The target, an archaeal Roadblock/LAMTOR2 domain-containing protein (possibly just one domain of it): MRWYLFVSIPSYNKFINLAYISSMMANNSNYKEICNKILMLSPKIRYAGIINRFGKTIAGSMRSDVRPLFKPEEARDEFFLTAVKESMRERFYNSLGKCSFTLTVHEKVDLISFLHDKYIVYISVDKGLAYDDVGRIVKEANMLLASD

The starting design, a 66-residue minibinder: EKKSEMSKLAIAKIARTLYDFLKEYGLENADEVVAEFKEEVKDYLEDDYGVDFDDFVEEVIEAVKQ

Predicted complex (target, then binder):
């Protein structure tokens, strides 16, 4: 029984309510179109994806000249870890406030991720993106998701 | 094939989430809870982790009954 708890599972789905389940499932947000618009925020953006709290890809768009960095299993594991990290941060919101975004700097690429509502936005970028542009990309991506 | 530790953790997180929903809403509402959960995770569990959704749900429901 306690092996399920070996991974800190931070929250119930606080938004599941039988009265709202139908309306949430009928939401017609065009996440693919949003991913396409996120790609247009900078020529440095390689991939823009929206993933759920389990790491499942809801939508994603890759720049046409980009080769995938990950095998499918590696991408799955990366998205799961990203989702877990975002959900675990809720424990620290009272101490630190909400997290605006995470920038992970690798030798080959930089990764930008942030929570928006119940989804995580995952953006990979070529090296050389100015750090001021990271903040702008996050702000503009949030505005695209808020306009639904 | 044997599942990786990462796969086991992902499956466990999904299982605990369904378990918590069933506890919160009660087994009398299980059909509706499972139907909505199915929309969220069935294809993901089956395609990415090789876990049969119906078997998975049966196991979690049995755990809730205990």
């Amino acid at each position: 029984m306690r092996w399920y708890l070996f991974v800190s599972i931070p929250s119930y789905n606080k938004f599941i309510n039988l009265a709202y389940i139908s309306s949430m499932m009928a939401n017609n947000s065009n996440y693919k179109e949003i991913c396409n618009k996120i790609l247009m925020l900078s020529p440095k953006i390689r991939y823009a994806g929206i993933i759920n709290r389990f790491g499942k890809t809801i939508a994603g768009s890759m720049r046409s000249d980009v080769r995938p960095l990950f095998k499918p299993e590696e991408a799955r594991d990366e998205f799961f870890l990203t989702a877990v990290k975002e959900s675990m941060r809720e424990r620290f919101y009272n101490s630190l406030g909400k997290c605006s975004f995470t920038l992970t700097v690798h030798e080959k690429v930089d990764l930008i991720s942030f929570l928006h509502d119940k989804y995580i936005v995952y953006i990979s970028v070529d090296k050389g993106l100015a750090y001021d542009d990271v903040g702008r990309i996050v702000k503009e991506a949030n505005m695209l998701l808020a306009s639904d | 094939e044997k599942k990786s530790e990462m796969s086991k953790l992902a499956i466990a997180k999904i299982a605990r989430t369904l378990y918590d929903f069933l506890k919160e809403y009660g087994l009398e509402n299980a059909d509706e809870v499972v139907a909505e959960f199915k929309e969220e995770v069935k294809d993901y569990l089956e395609d990415d982790y090789g876990v049969d959704f119906d078997d998975f749900v049966e196991e979690v429901i049995e755990a809730v009954k205990q």

The site centers on target F54, in a loop with charged R53 and K56 nearby. The binder's first helix also lies against target W3, Y4, I16 and F80, while its second runs past F54 and reaches I21 and R76. All structures and binding outcomes here come from computation, and none is measured. Each candidate mutates the template, meaning the best binder so far.

The first candidate is R16->P/F21->L. Binder R16 only grazes target I9, while F21 rests on target I16 and R53. The prediction is severely impaired binding, with no reliable pose. Proline inside the first helix probably disrupts its backbone hydrogen bonding, though losing the aromatic ring may contribute.

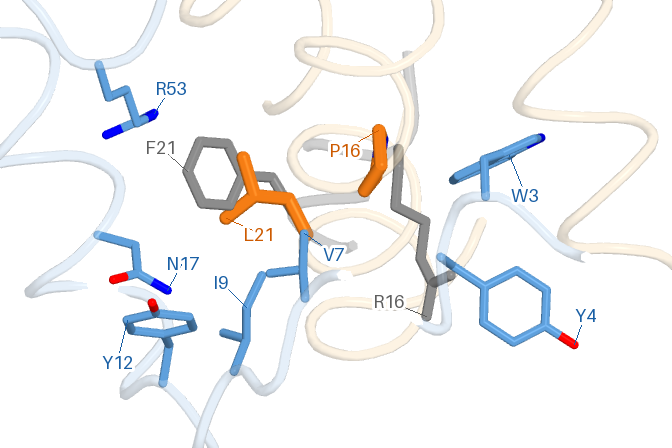
F21->L and R16->P near target I9, Y12 and R53, with old side chains in gray, new ones in orange and target residues in blue. Here and below, any dashes link polar atoms that lie close in one sampled model; some don't hold up in repeat predictions, and the text doesn't count them.

Next comes K13->Y/E59->D. Binder K13 lies against target I9, F54 and F80, and E59, in the third helix, has no lasting contact. This variant is predicted to outperform the template and replaces it. The pose shifts, loosening some contacts with target W3 and F80, and Y13 settles against target F54, F80 and V84. An aromatic ring plausibly suits that greasy patch better than a charged lysine. D59 still makes no steady contact, so tyrosine is the likelier cause.

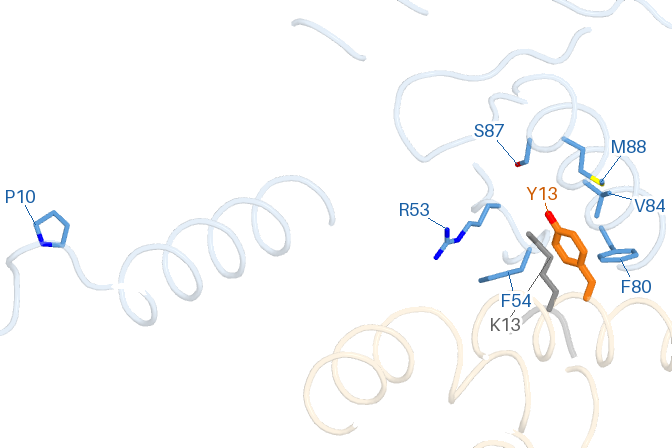
K13->Y among target F54, F80 and V84.

In S4->F/Y44->V, binder S4 is a loop residue brushing target R76, while Y44 hydrogen-bonds to the backbone of target F54 and covers F54 and K56. The variant loses heavily on predicted affinity and yields no trustworthy complex. Valine may be too short to cover that loop, and its beta branching is unfavorable in a helix, but the new phenylalanine could also be responsible.

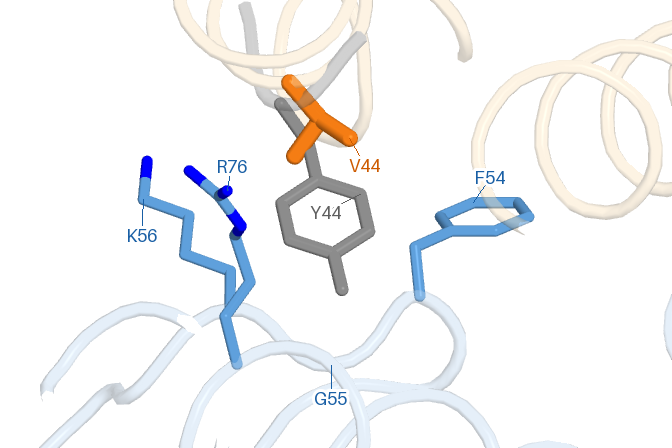
Y44->V beside target F54, G55 and K56.

E36->I/F37->Y changes neighbors in the second helix. Binder E36 has no stable contact in the template, and F37 leans on target F54. The model reports improved binding, so both mutations carry forward. In a shifted pose, I36 meets target I21 and M25, and Y37 keeps the F54 contact while hydrogen-bonding to target R53. The first helix also gains contacts with target W3, Y4 and F80. Either the added hydrophobic surface or the new hydroxyl could explain the gain.

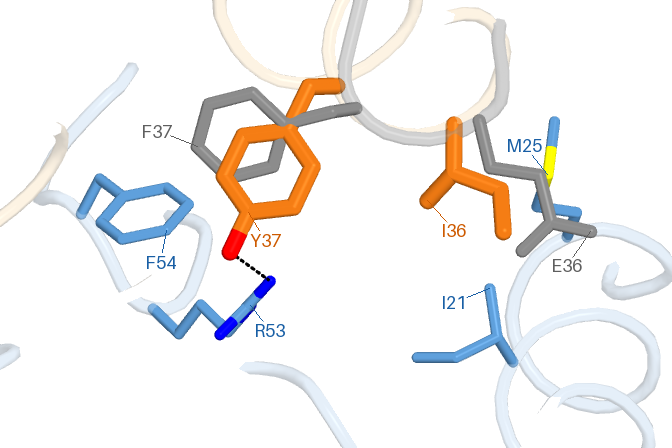
F37->Y and E36->I with target I21, M25, R53 and F54, the old binder overlaid on the new pose.

With I11->A/A15->L, the residues replaced are binder I11, which sits on target W3, and A15, which sits on target Y4. The variant is predicted to perform far worse than the template, and no pose is credible. Alanine may leave a gap at the tryptophan while leucine crowds the tyrosine, but these effects cannot be separated.

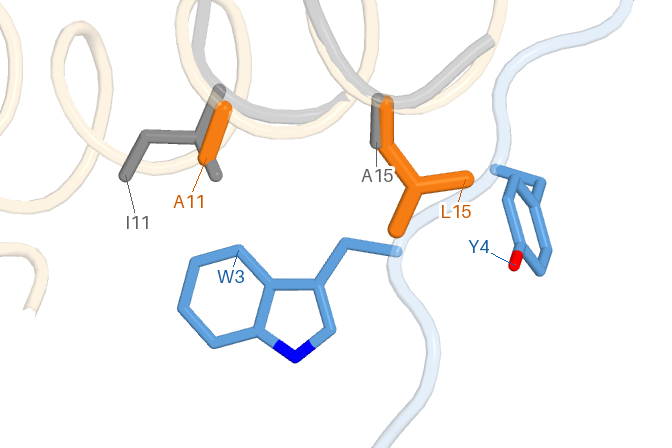
I11->A and A15->L by target W3 and Y4, the variant overlaid on the earlier pose.

The next candidate is A10->K/F21->E/E32->K/E39->V. Binder A10 touches target F80, F21 touches target I16 and I21, E32 skims target L18, and E39 touches target M25. It wins on predicted affinity and becomes the template.

K10 now forms a salt bridge with target D77 while staying on F80. E21 pairs with target R53 and hydrogen-bonds to the backbone of target I16. K32 reaches target I21, and V39 contacts target M24 and makes a backbone hydrogen bond to target K56. Better charge matching is a reasonable explanation, although the credit belongs to the whole set.

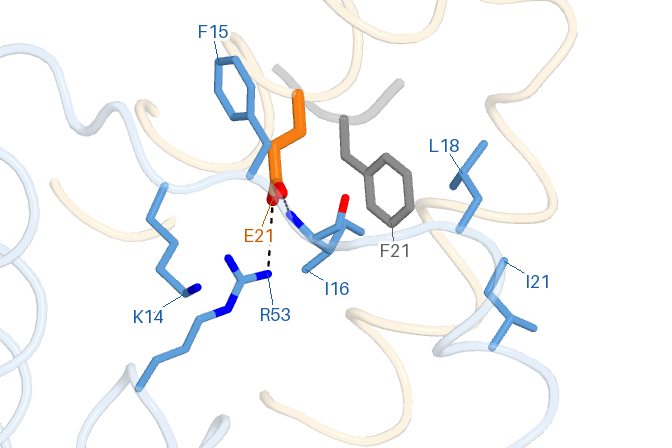
F21->E near target F15, I16 and R53.

M6->N/K8->W targets the beginning of the first helix, where binder M6 nestles against target D77 and L81 and K8 lies along target W3. Modeled binding is sharply impaired. Neither new residue holds a contact, the pose moves, and binder I11 and A12 come away from the target's W3/Y4 patch. Asparagine probably cannot replace methionine's long nonpolar chain, and tryptophan may be too bulky here.

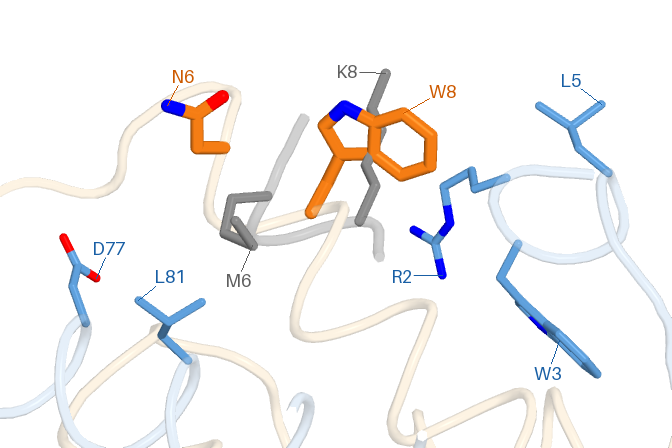
M6->N and K8->W with target W3, D77 and L81.

Then there is K10->R/Y13->L. Binder K10 pairs with target D77 and touches F80, while Y13 spreads across target I9, Y12, F54, F80, V84 and M88. The variant is expected to perform worse than the template. R10 keeps the salt bridge and adds a hydrogen bond to the backbone of target R76, but L13 no longer reaches target I9, V84 or M88. That suggests leucine underfills the patch, consistent with the earlier gain when tyrosine arrived.

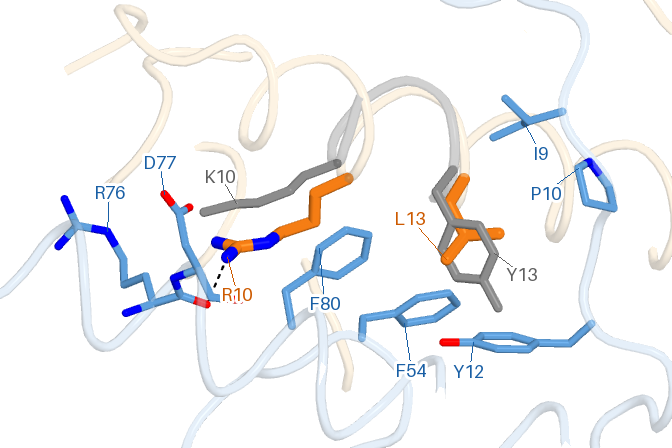
Y13->L and K10->R around target F54, R76, D77 and F80.

In L9->F/D55->G, both original residues are marginal: binder L9 just reaches target I9 and F80, and D55 just reaches target Y4. Predicted affinity is about tied, so the template stays. F9 makes fuller contact with target I9 and F80, while G55 remains peripheral. The extra packing may be worth little, or glycine's cost to the third helix may cancel it.

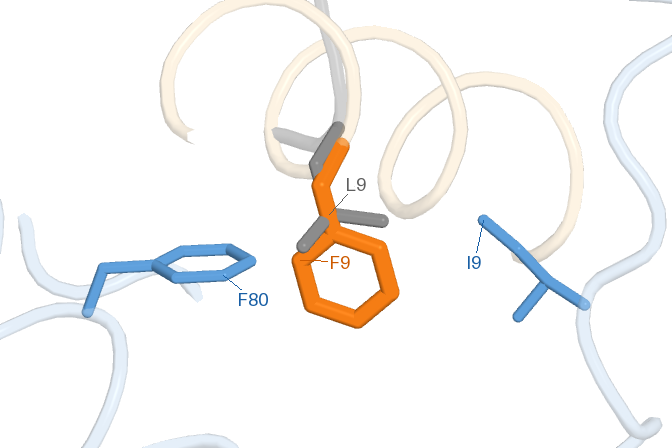
L9->F beside target I9 and F80.

Next is E5->K/K10->I/A12->G/E21->D. Binder E5 has no regular partner, K10 and E21 form salt bridges with target D77 and R53 respectively, and A12 tucks against target Y4, V7 and I9. The model finds binding essentially unchanged, and the template is retained.

Both salt bridges disappear, leaving I10 on target F80 and D21 on target I16. G12 hardly makes contact, and K5 makes no steady one. New contacts from binder L9, Y13 and T17 to target I9 and S11 may compensate. Neither salt bridge looks indispensable.

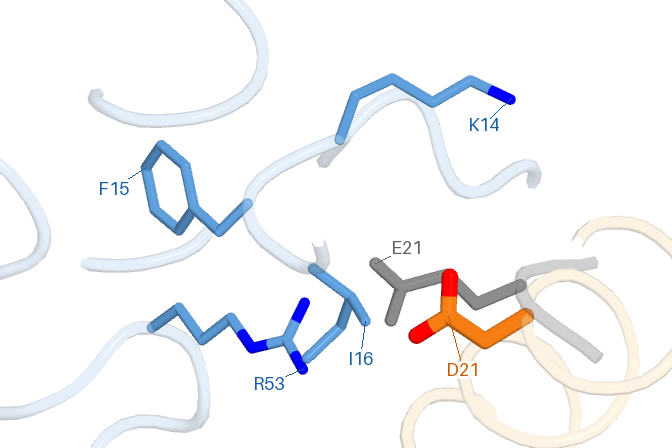
E21->D near target F15, I16 and R53.

For K8->R/Y25->Q/E40->Q, binder K8 starts on target W3, and Y25 covers target F15, I16 and L18. E40 has a salt bridge to target R53, a backbone hydrogen bond to N52 and contact with F54. The variant is predicted to fall far below the template.

R8 stays on target W3. Q25 keeps tyrosine's hydrogen bond to the target I16 backbone but stops packing against F15 and I16. Q40 offers target R53 only a neutral hydrogen bond, and binder E21 loses its salt bridge too. Leaving that arginine without an acidic partner may be costly, as may removing the ring at 25.

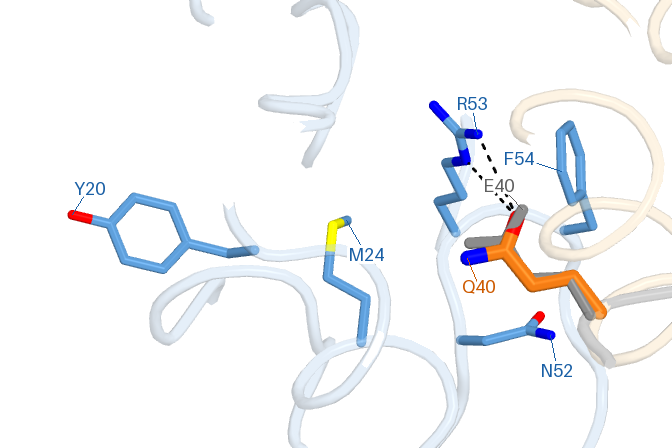
E40->Q with target N52, R53 and F54.

T17->N/E24->D/E40->D revisits this region. Binder T17 contacts target Y12 and F54, E24 contacts target F15, and E40 engages target N52, R53 and F54. The variant loses by a wide margin on computed affinity. N17 keeps only target F54, and D24 trades target F15 for a hydrogen bond to N13. D40 keeps the backbone bond but loses both the salt bridge and the F54 contact. Together with the glutamine variant, this suggests position 40 needs both charge and reach, though neither candidate isolates it.

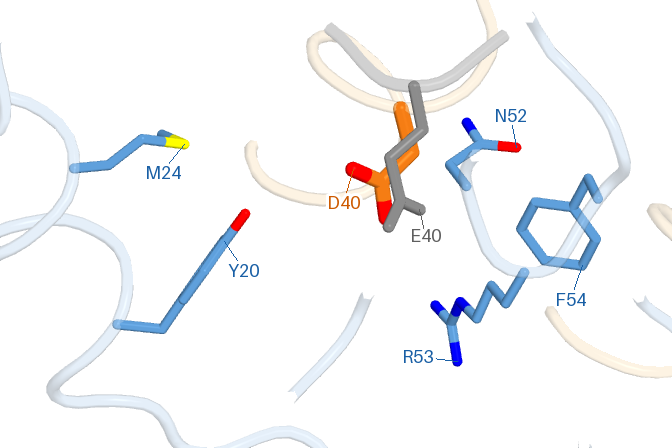
E40->D with target N52, R53 and F54.

In S7->E/R16->K/Y44->M, binder S7 has no persistent contact, R16 hydrogen-bonds to the backbone of target I9, and Y44 covers target F54 and K56, hydrogen-bonding to the F54 backbone. The prediction is improved binding, and this becomes the template.

E7 finds no steady partner and K16 only brushes the target. M44 still covers target F54 and K56, and binder D43 gains a salt bridge to K56. Both old hydrogen bonds therefore seem dispensable. Methionine may fit the loop through length and flexibility, which the earlier valine lacks, but its own contribution is uncertain.

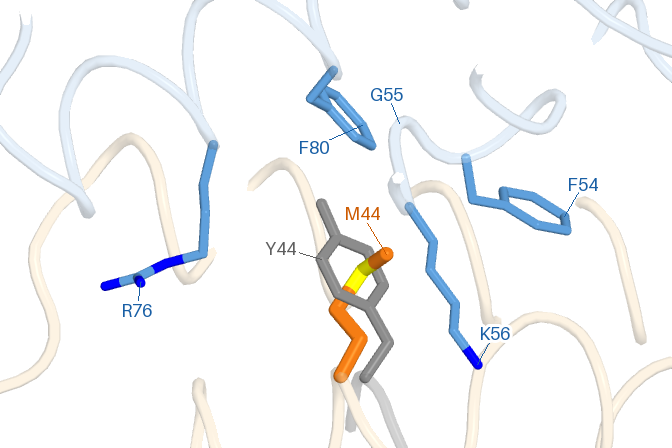
Y44->M beside target F54, G55 and K56.

E1->S/E58->K replaces binder residues with no consistent target contact, at the N-terminus and in the third helix. It is predicted to perform on par with the template and is not adopted. Neither replacement engages the target, which probably explains the tie. Elsewhere, binder V33 gains contact with target I16, while E21 and Y25 lose their hydrogen bonds to its backbone.

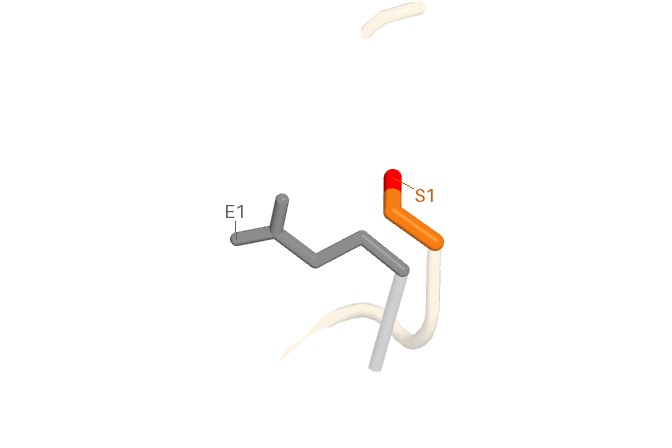
E1->S, with the old binder overlaid on the new pose and no target residue near enough to draw.

With V41->I/D43->P/F56->H, binder V41 starts against target F54, D43 pairs with target K56, and binder F56 rests on target Y4. The variant loses badly on predicted affinity. I41 still touches target F54, but P43 gives up the salt bridge and H56 leaves target Y4. The pose shifts, and binder Y13 comes off target F54. Proline distorting the second helix is a likely cause, possibly compounded by the more polar ring at 56.

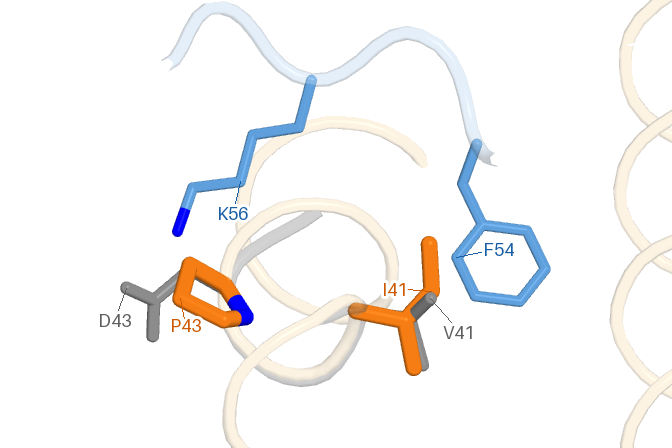
V41->I and D43->P by target F54 and K56, the old binder overlaid on the new pose.

In E1->S/A63->K, binder E1 has no stable partner and A63 touches target L5. Modeled binding is about the same, so the template stands. S1 remains unengaged, and K63 only skims target L5 and F6. This edge contact probably contributes little.

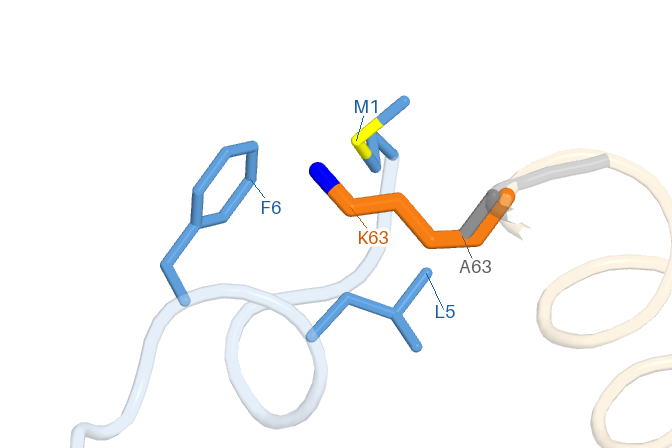
A63->K near target M1, L5 and F6.

The best design overall is the one produced by S7->E/R16->K/Y44->M. It has a confidently modeled interface and is predicted to bind far better than the start.

Its sequence: EKKSEMEKLKIAYIAKTLYDELKEYGLENADKVVAIYKVEVKDMLEDDYGVDFDDFVEDVIEAVKQ

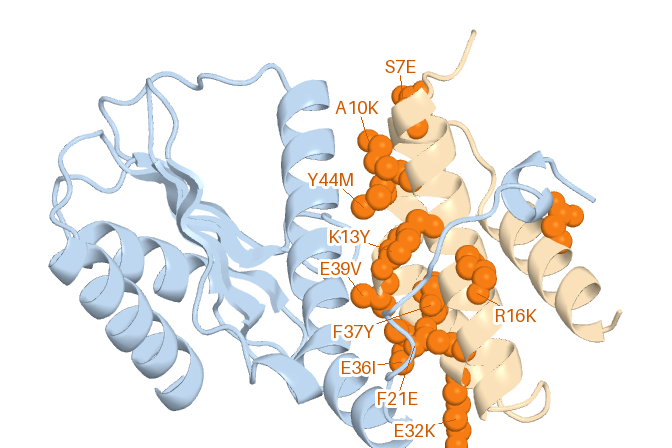
The whole final complex, with the target in pale blue, the binder in pale orange and side chains that differ from the start as orange spheres.

For this target, the predictions favor enclosing its F54 with binder Y13, I14, T17, Y37, V41 and M44. Position 13 appears to want a large aromatic that also reaches target F80 and V84, and 44 a long side chain rather than a short branched one. Target R53 is best served by glutamate at binder 40, supported by Y37 and the more replaceable E21.

Around that core, the favored designs keep binder M6 against target L81, I11 and a small A15 against target W3 and Y4, and F56 on Y4. A ring at binder 25 and isoleucine at 36 cover the target's I16/I21 side. Binder K10, D43, D48 and D59 pair with target D77, K56, R76 and R2 respectively, although the K10 charge appears optional, and positions 1, 58 and 63 tolerate change.

The predictions argue against proline within the binding helices, shortening or neutralizing binder E40, shrinking Y13, and large size changes facing target W3 and Y4. Since every candidate combines mutations, each of these preferences is an inference.